# Side-chain swaps in a minibinder against a DUF302 protein

The site on this target, a DUF302 domain-containing protein from Actinomycetota, posed a problem of mixed chemistry. Its helices and loops carried both nonpolar and charged side chains, so a binder had to cover the former without stripping water from the latter and leaving them unpaired. All structures and binding outcomes here were computed, and none was measured experimentally.

Target sequence: MEFTIAADLPIPYDEAVTRTRAGLADAGFGVLTEIDIKATLKKKLDVDVAPKIILGACQPSFAHAALQADPRIAVIMPCNVVVSANGEAGSRIEILDPGTMEKFTGAAELGPIAADARARLTDMLDSLVTGAGA

Starting binder, a 94-residue minibinder: MSRIERAARRAFRVLRRYFSRRAAESLLRRLVRFFRAYRAGRISYDKYAKTVEGAIYLAFLEAAGGRASEEEKERFKRIARRLARRFLRLFRGA

Computed backbone of the complex, before any changes:
């Protein structure tokens, strides 16, 4: 639990994905990778699961600064943003807490970088919650 | 008006000299979040100060769209350091 920041939204999965992509863009994050978990598990294992997608989000200037501070950070980049269905009318967004970068590497230079990324993503989540309740 | 709200208004006017309204609003919201984390004891003053300066510098890099020369990056660092000191002073009594 301590490695993510998260929000629950009272909107369906497809809408949550659309709003999450827009929110990431507004926060300065581009989506570099996508993994559709439901589709992948159906194809690979013939297992039906609720909709879930992993979006690999990257803020280029932040990513460049983090890699300069400690190249090992590439192991947990891009920052994964997971959107899941929560019933037919709800959804959940979970994001890797950028603070994990400093914790895992012990590189103090990553602290300020991660704090800014976390603040941007927290602001995005707060906005999505407020907008979904309107 | 609270001391924090007054400090934030003054900081916004300073940031608007360098950033669009939208960029300044977003940056200021994050800087105030860092200040609140410091006041709550969640981060040290040193980490708070470095985070403020870093966020301002990254905002300059974003505004430049990834096209800043090395000379422009050095200029952004100097300006970000000055703006960070201004922000920290404005919030010293908040």
């Amino acid at each position: 639990m301590e490695f993510t920041i998260a929000a629950d939204l009272p909107i369906p999965y497809d809408e949550a994905v659309t709003r999450t992509r827009a929110g990431l863009a507004d926060a300065g994050f581009g989506v570099l990778t996508e993994i559709d978990i439901k589709a992948t598990l159906k194809k690979k294992l013939d297992v039906d699961v609720a909709p879930k997608i992993i979006l690999g989000a990257c803020q280029p200037s932040f990513a460049h600064a983090a890699l300069q501070a400690d190249p090992r950070i590439a192991v947990i980049m891009p920052c994964n943003v997971v959107v899941s269905a929560n019933g037919e009318a709800g959804s959940r967004i979970e994001i890797l807490d950028p603070g994990t970068m400093e914790k895992f590497t012990g590189a103090a230079e990553l602290g300020p970088i991660a704090a800014d990324a976390r603040a941007r993503l927290t602001d995005m989540l707060d906005s999505l919650v407020t907008g979904a309740g309107a | 008006m609270s001391r924090i709200e007054r400090a934030a208004r003054r900081a916004f006017r300073v940031l608007r000299r360098y950033f669009s309204r939208r960029a300044a609003e977003s940056l200021l919201r994050r800087l105030v979040r860092f200040f609140r984390a410091y006041r709550a004891g969640r981060i040290s003053y040193d980490k708070y100060a470095k985070t403020v300066e870093g966020a301002i510098y990254l905002a300059f890099l974003e505004a430049a769209g990834g096209r800043a020369s090395e000379e422009e990056k050095e200029r952004f660092k100097r300006i970000a350091r000055r703006l960070a000191r201004r922000f920290l002073r404005l919030f010293r009594g908040a």

The starting design could not be placed on the target with confidence. Each round applied one or more swaps to the reference, meaning the best design so far, and was judged against it. Swaps always refer to binder residues.

## Round 1: R22E

R22E reduced predicted binding. The swap reversed a charge on binder helix 2, replacing a long, basic side chain with a shorter acid. Neither version had a reliable pose, so no contact could account for the difference, and the starting design remained the reference.

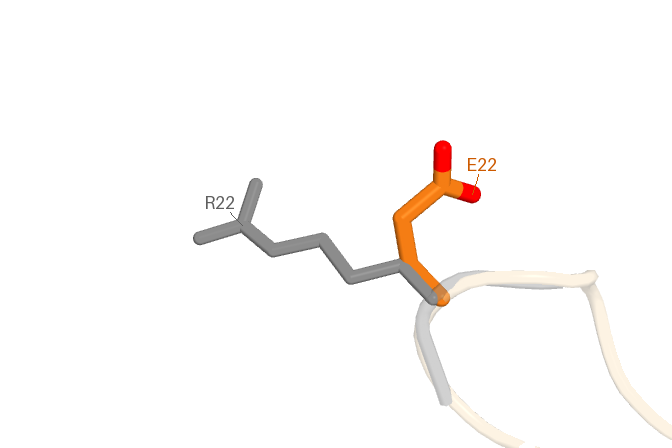
R22E with the old binder laid onto the new pose and no target residue close enough to draw; close-ups show old side chains in gray, new ones in orange and target residues in blue. These views use one predicted model apiece and draw its polar contacts as dashes; the text follows the consensus of the predictions, so the two can differ.

## Round 2: E62N

With E62N, predicted affinity decreased. Asparagine kept this position on binder helix 3 polar, but shortened the side chain and removed its negative charge. The binder's placement was uncertain before and after, and the swap was dropped.

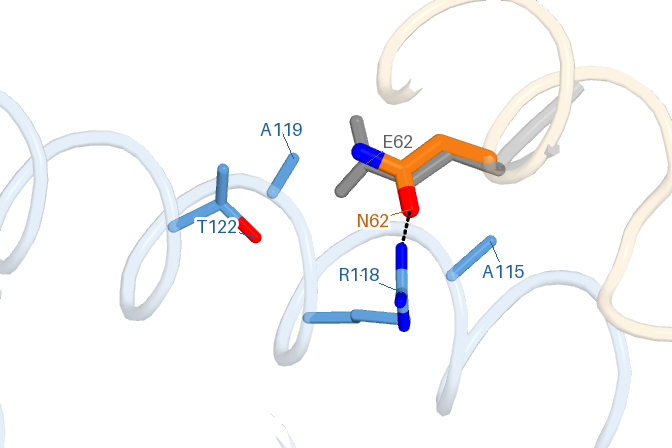
E62N near target A115, R118, A119 and T122, with the old binder laid onto the new pose.

## Round 3: R30Q

The R30Q variant was expected to be a weaker binder. Glutamine on helix 2 could still form hydrogen bonds, though it could not form a salt bridge as arginine can. Whether that mattered was unclear without a dependable pose, and R30 stayed.

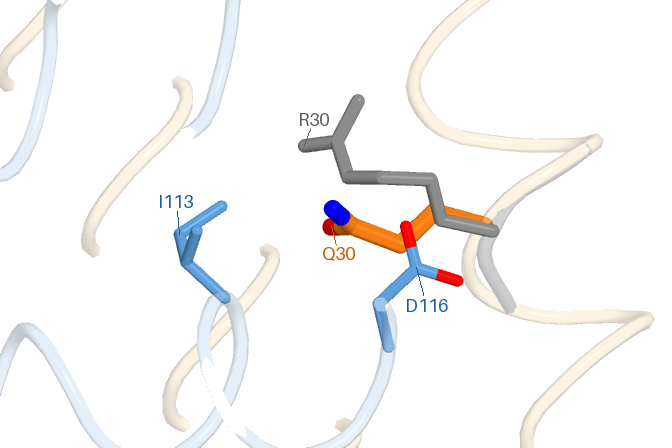
R30Q beside target I113 and D116, with the old binder overlaid on the new pose.

## Round 4: R33M/F34W/K50M

Predicted binding was reduced by R33M/F34W/K50M. Methionines replaced basic residues on helices 2 and 3, while tryptophan enlarged the aromatic side chain at position 34. This greasier surface still had no well-defined place on the target. The effects could not be separated, and the set was discarded.

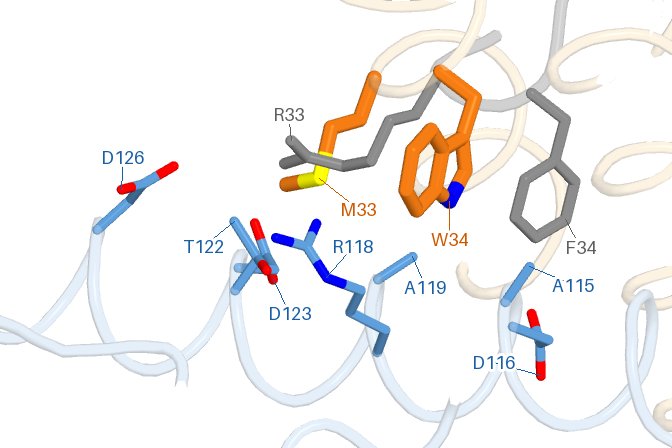
R33M and F34W with target A115, D116, R118, A119, T122, D123 and D126.

## Round 5: E62K

E62K lowered predicted affinity. Where asparagine had neutralized this helix 3 position, lysine reversed its charge in a binder already rich in basic residues. Both results were consistent with a preference for the acid, although the uncertain poses identified no partner for it. E62 was retained.

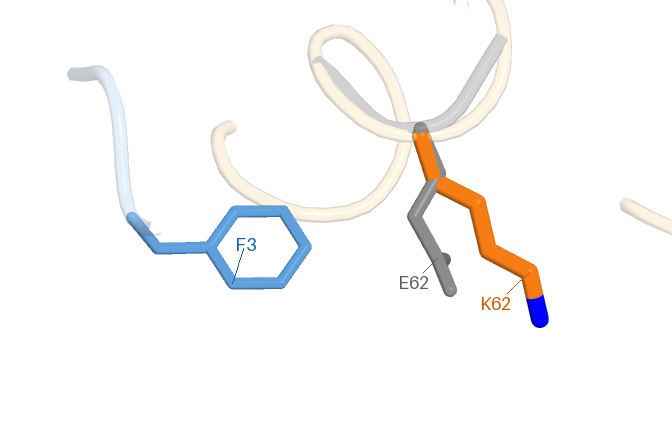
E62K and target F3, with the old binder laid onto the new pose.

## Round 6: R33K

R33K gave a weaker predicted binder. This helix 2 swap preserved the positive charge but traded arginine's broad guanidinium group for a compact amine with fewer hydrogen-bond donors. No trustworthy contacts were available to explain the decrease, and the reference stood.

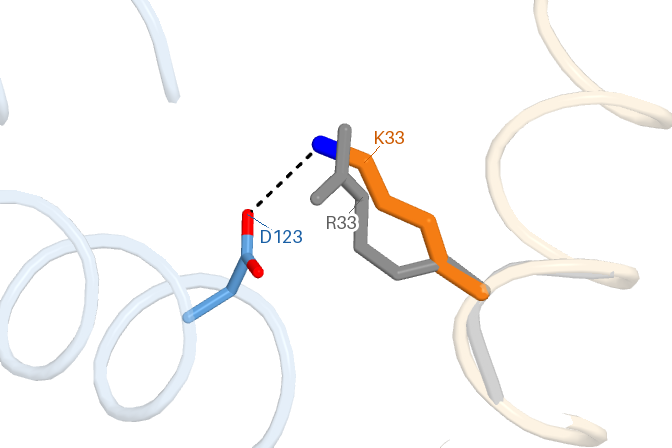
R33K near target D123, with the old binder superimposed on the new pose.

## Round 7: R30Y/A55Y/E62L

For R30Y/A55Y/E62L, predicted affinity fell. Tyrosines added bulky rings to helices 2 and 3, and leucine replaced the acid at position 62. Such side chains can bury considerable surface when they find a matching hollow, but no convincing pose emerged. None of the swaps was kept.

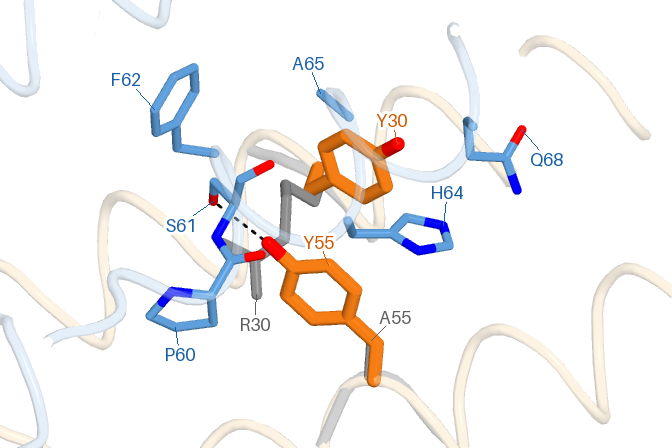
R30Y and A55Y with target P60, S61, F62, H64, A65 and Q68, the old binder laid onto the new pose.

## Round 8: K47M/E62D/E71R

K47M/E62D/E71R was expected to bind more weakly. On helix 3 it removed a positive charge and shortened an acid, and on helix 4 it turned an acid into a base. With the binding geometry unresolved, no single swap could be blamed, and the set was rejected.

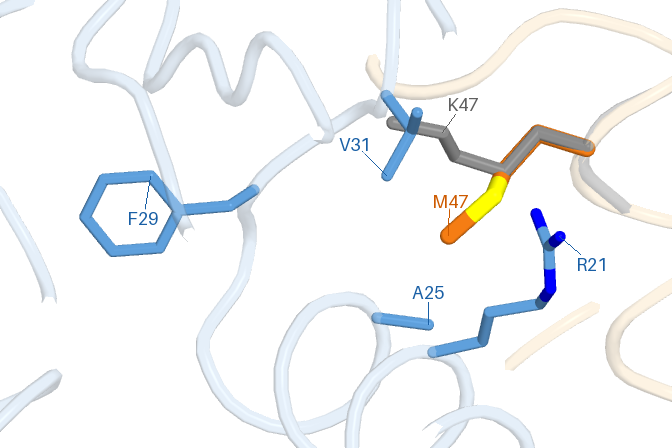
K47M near target R21, A25, F29 and V31, with the old binder overlaid on the new pose.

## Round 9: R29S/R33W/A55G

Predicted binding declined with R29S/R33W/A55G. Helix 2 exchanged arginines for a small polar residue and a large aromatic one, while helix 3 acquired a glycine, which generally destabilizes helices. Either folding or recognition might have suffered, but the unreliable poses could not tell which. The reference did not change.

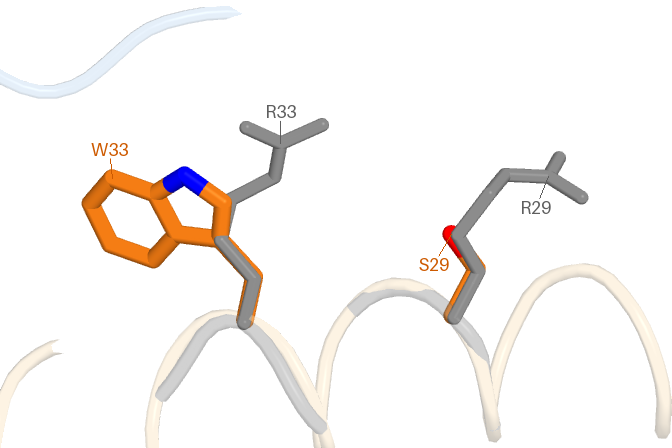
R29S and R33W, with the old binder laid onto the new pose and no target residue within drawing range.

## Round 10: K47R

K47R decreased predicted affinity. Arginine kept the positive charge on helix 3 and offered more ways to donate hydrogen bonds. Neither side chain had a credible target partner in these designs, which left the result unexplained and K47 in place.

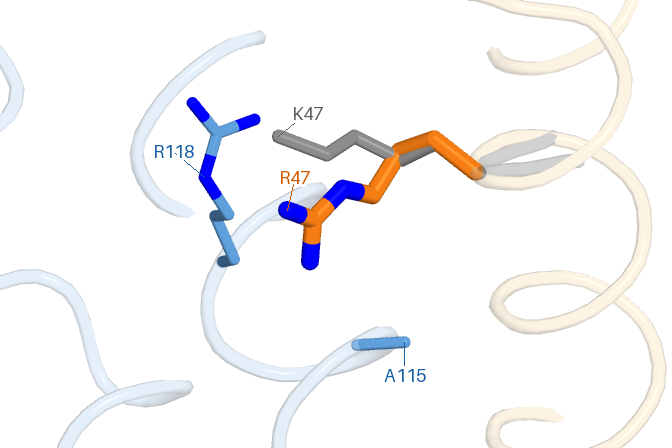
K47R beside target A115 and R118, with the old binder superimposed on the new pose.

## Round 11: R30N

The R30N design was a weaker binder in the prediction. Like glutamine before it, asparagine put a neutral amide on helix 2, this time with less reach. The shared outcome suggested that arginine's charge or length was useful, though no settled pose confirmed this. The swap was set aside.

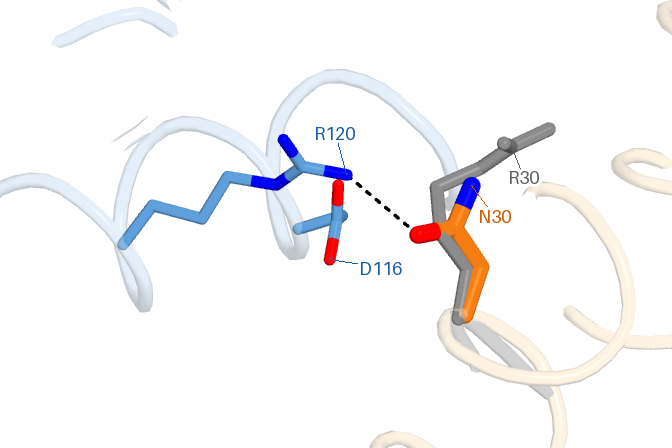
R30N with target D116 and R120, the old binder laid onto the new pose.

## Round 12: F34K

F34K reduced predicted binding. A flexible, charged chain replaced a nonpolar ring on helix 2, which could have cost packing within the binder or against the target. The placement remained too doubtful to say, and F34 was kept.

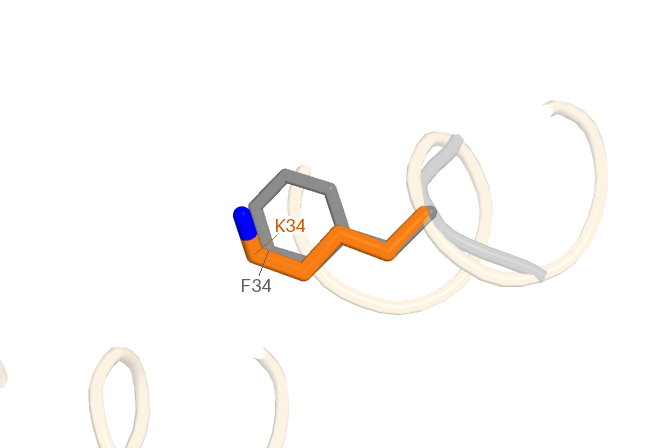
F34K with the old binder overlaid on the new pose and no target residue near enough to show.

## Round 13: K47P/L58N/E62D

With K47P/L58N/E62D, the binder was expected to be weaker. All the swaps lay on helix 3, where proline removed a backbone hydrogen-bond donor, asparagine replaced a hydrophobic side chain and aspartate shortened an acid. Each residue favors helices less than its predecessor, a possible cost that the uncertain poses could not verify. The starting design stayed as the reference.

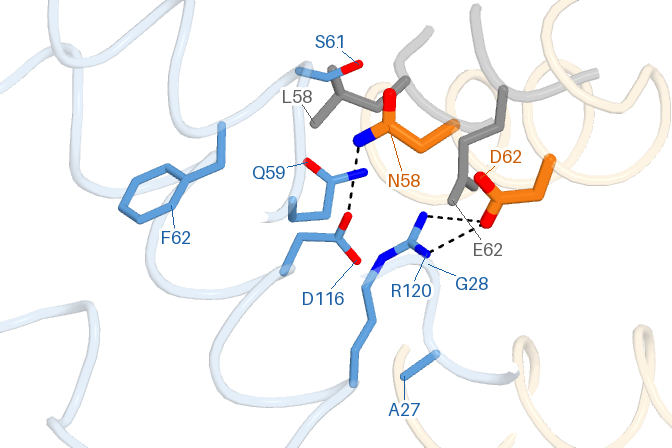
L58N and E62D with target A27, G28, Q59, S61, F62, D116 and R120.

## Round 14: R29M/R33E/E62K

R29M/R33E/E62K led to lower predicted affinity. Helix 2 lost a positive charge and had another reversed, while helix 3 received the lysine already tried alone in round 5. This redistribution of charge produced no reliable interface to interpret, and it was not carried forward.

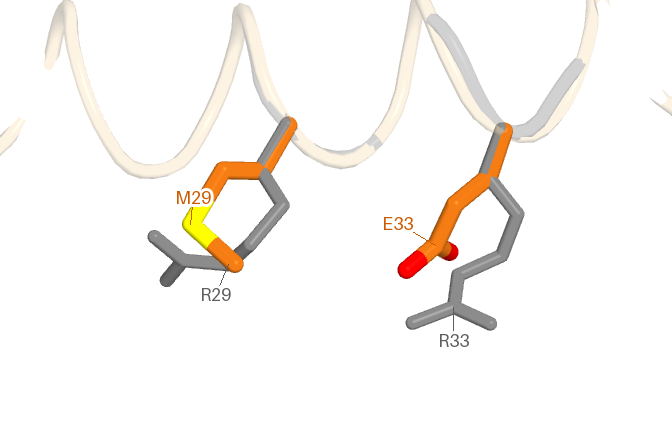
R29M and R33E, with the old binder laid onto the new pose and no target residue close enough to draw.

## Round 15: L58F

L58F greatly improved predicted binding. With leucine at this helix 3 position, the binder had lacked a dependable pose. With phenylalanine, the side chain nestled against target S61, F62, A65 and I113.

These residues formed a largely nonpolar patch that joined separate stretches of the target sequence. A broad, rigid ring probably covered it better than branched leucine did, with target F62 providing an aromatic neighbor. Because the swap was made alone, the gain could be assigned to it, and L58F became the reference.

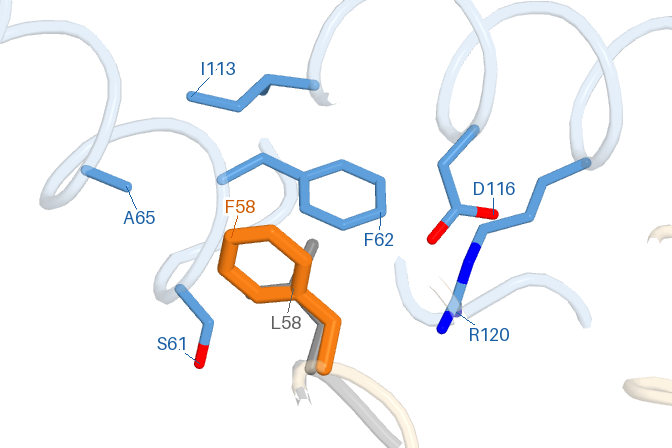
L58F with target S61, F62, A65, I113, D116 and R120.

## Round 16: G54V

Adding G54V increased predicted affinity. Glycine, one turn from F58 on binder helix 3, had made no consistent contact with the target, whereas valine rested against target P112. Binder K50 also came into contact with P112, and binder A55 with target D116.

Proline's ring offers a nonpolar surface suited to a compact hydrophobic partner. Valine plausibly filled the space left by glycine and helped seat the neighboring turns, and replacing glycine may also have steadied the helix. The L58F/G54V design became the reference.

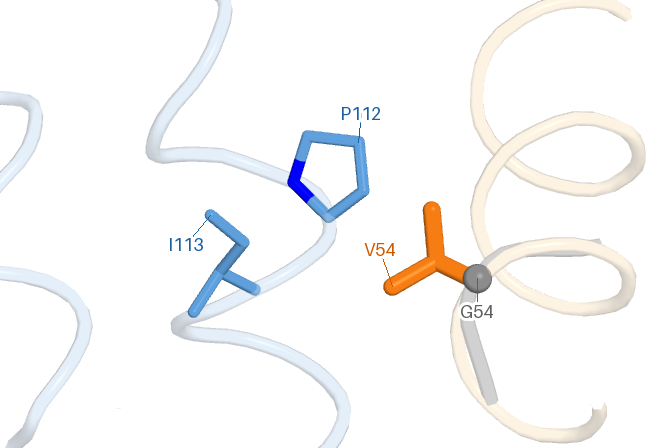
G54V beside target P112 and I113.

## Round 17: K47R/T51H/I79E

Predicted binding was improved by K47R/T51H/I79E, and the set was kept. On helix 3, R47 maintained the salt bridge that K47 had made with target E102. T51 had touched target P112, and the larger H51 lay against both P112 and A115. Position 79 on helix 4 made no lasting target contact as either isoleucine or glutamate. Elsewhere, binder F34 lost its contact with target D116.

The histidine ring may have helped by covering more nonpolar surface, but no variant isolated its effect. K47R alone had reduced predicted binding in round 10, in a binder without a settled pose, so its contribution here also remained open.

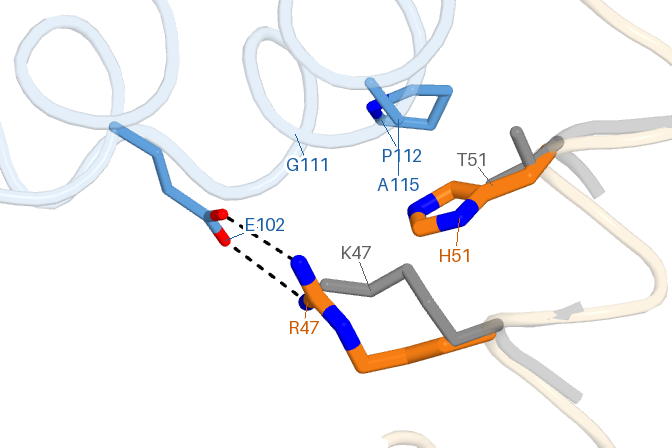
K47R and T51H with target E102, G111, P112 and A115.

## The final design

The best design carried K47R/T51H/G54V/L58F/I79E. It had a confidently predicted interface and was expected to be a far stronger binder than the start.

Final sequence: MSRIERAARRAFRVLRRYFSRRAAESLLRRLVRFFRAYRAGRISYDRYAKHVEVAIYFAFLEAAGGRASEEEKERFKREARRLARRFLRLFRGA

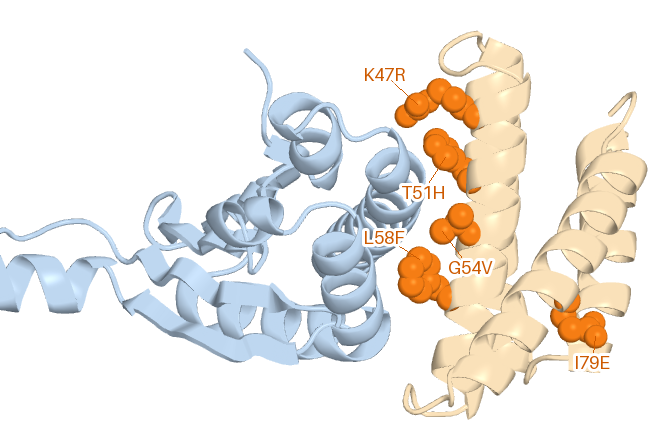
The final complex, with the target in pale blue, the binder in pale orange and side chains that differ from the start as orange spheres.

## What the predictions favored for this target

The predictions favored a hydrophobic core of contacts along binder helix 3. The clearest preferences were an aromatic ring at position 58, against target S61, F62, A65 and I113, and a compact nonpolar side chain at 54, against target P112. Binder K50 and H51 added to the cover over P112, H51 also reached target A115, and the small A55 lay against target D116. From helix 2, the ring of binder F34 covered target A115 and A119.

Around this core, the modelled interface paired opposite charges. Binder R22 formed a salt bridge with target D26, R30 with D116, R33 with D123 and D126, and R47 with E102. The long arginines supplied packing too, R30 against target A119 and R120, and R33 against A119 and T122. Binder E62 paired with target R120, which also sat close to the like charge of binder R30.

The predictions thus argued for keeping arginines at 22, 30 and 33, an acid at 62 and phenylalanine at 34. Every single swap tried at those positions reduced predicted binding, although all were made before the binder had a reliable pose and offered only indirect support for these contacts. The choices to avoid were neutralizing or reversing those charges, putting lysine at 33 or 34, and leaving leucine at 58 or glycine at 54, where larger nonpolar side chains were predicted to bind better.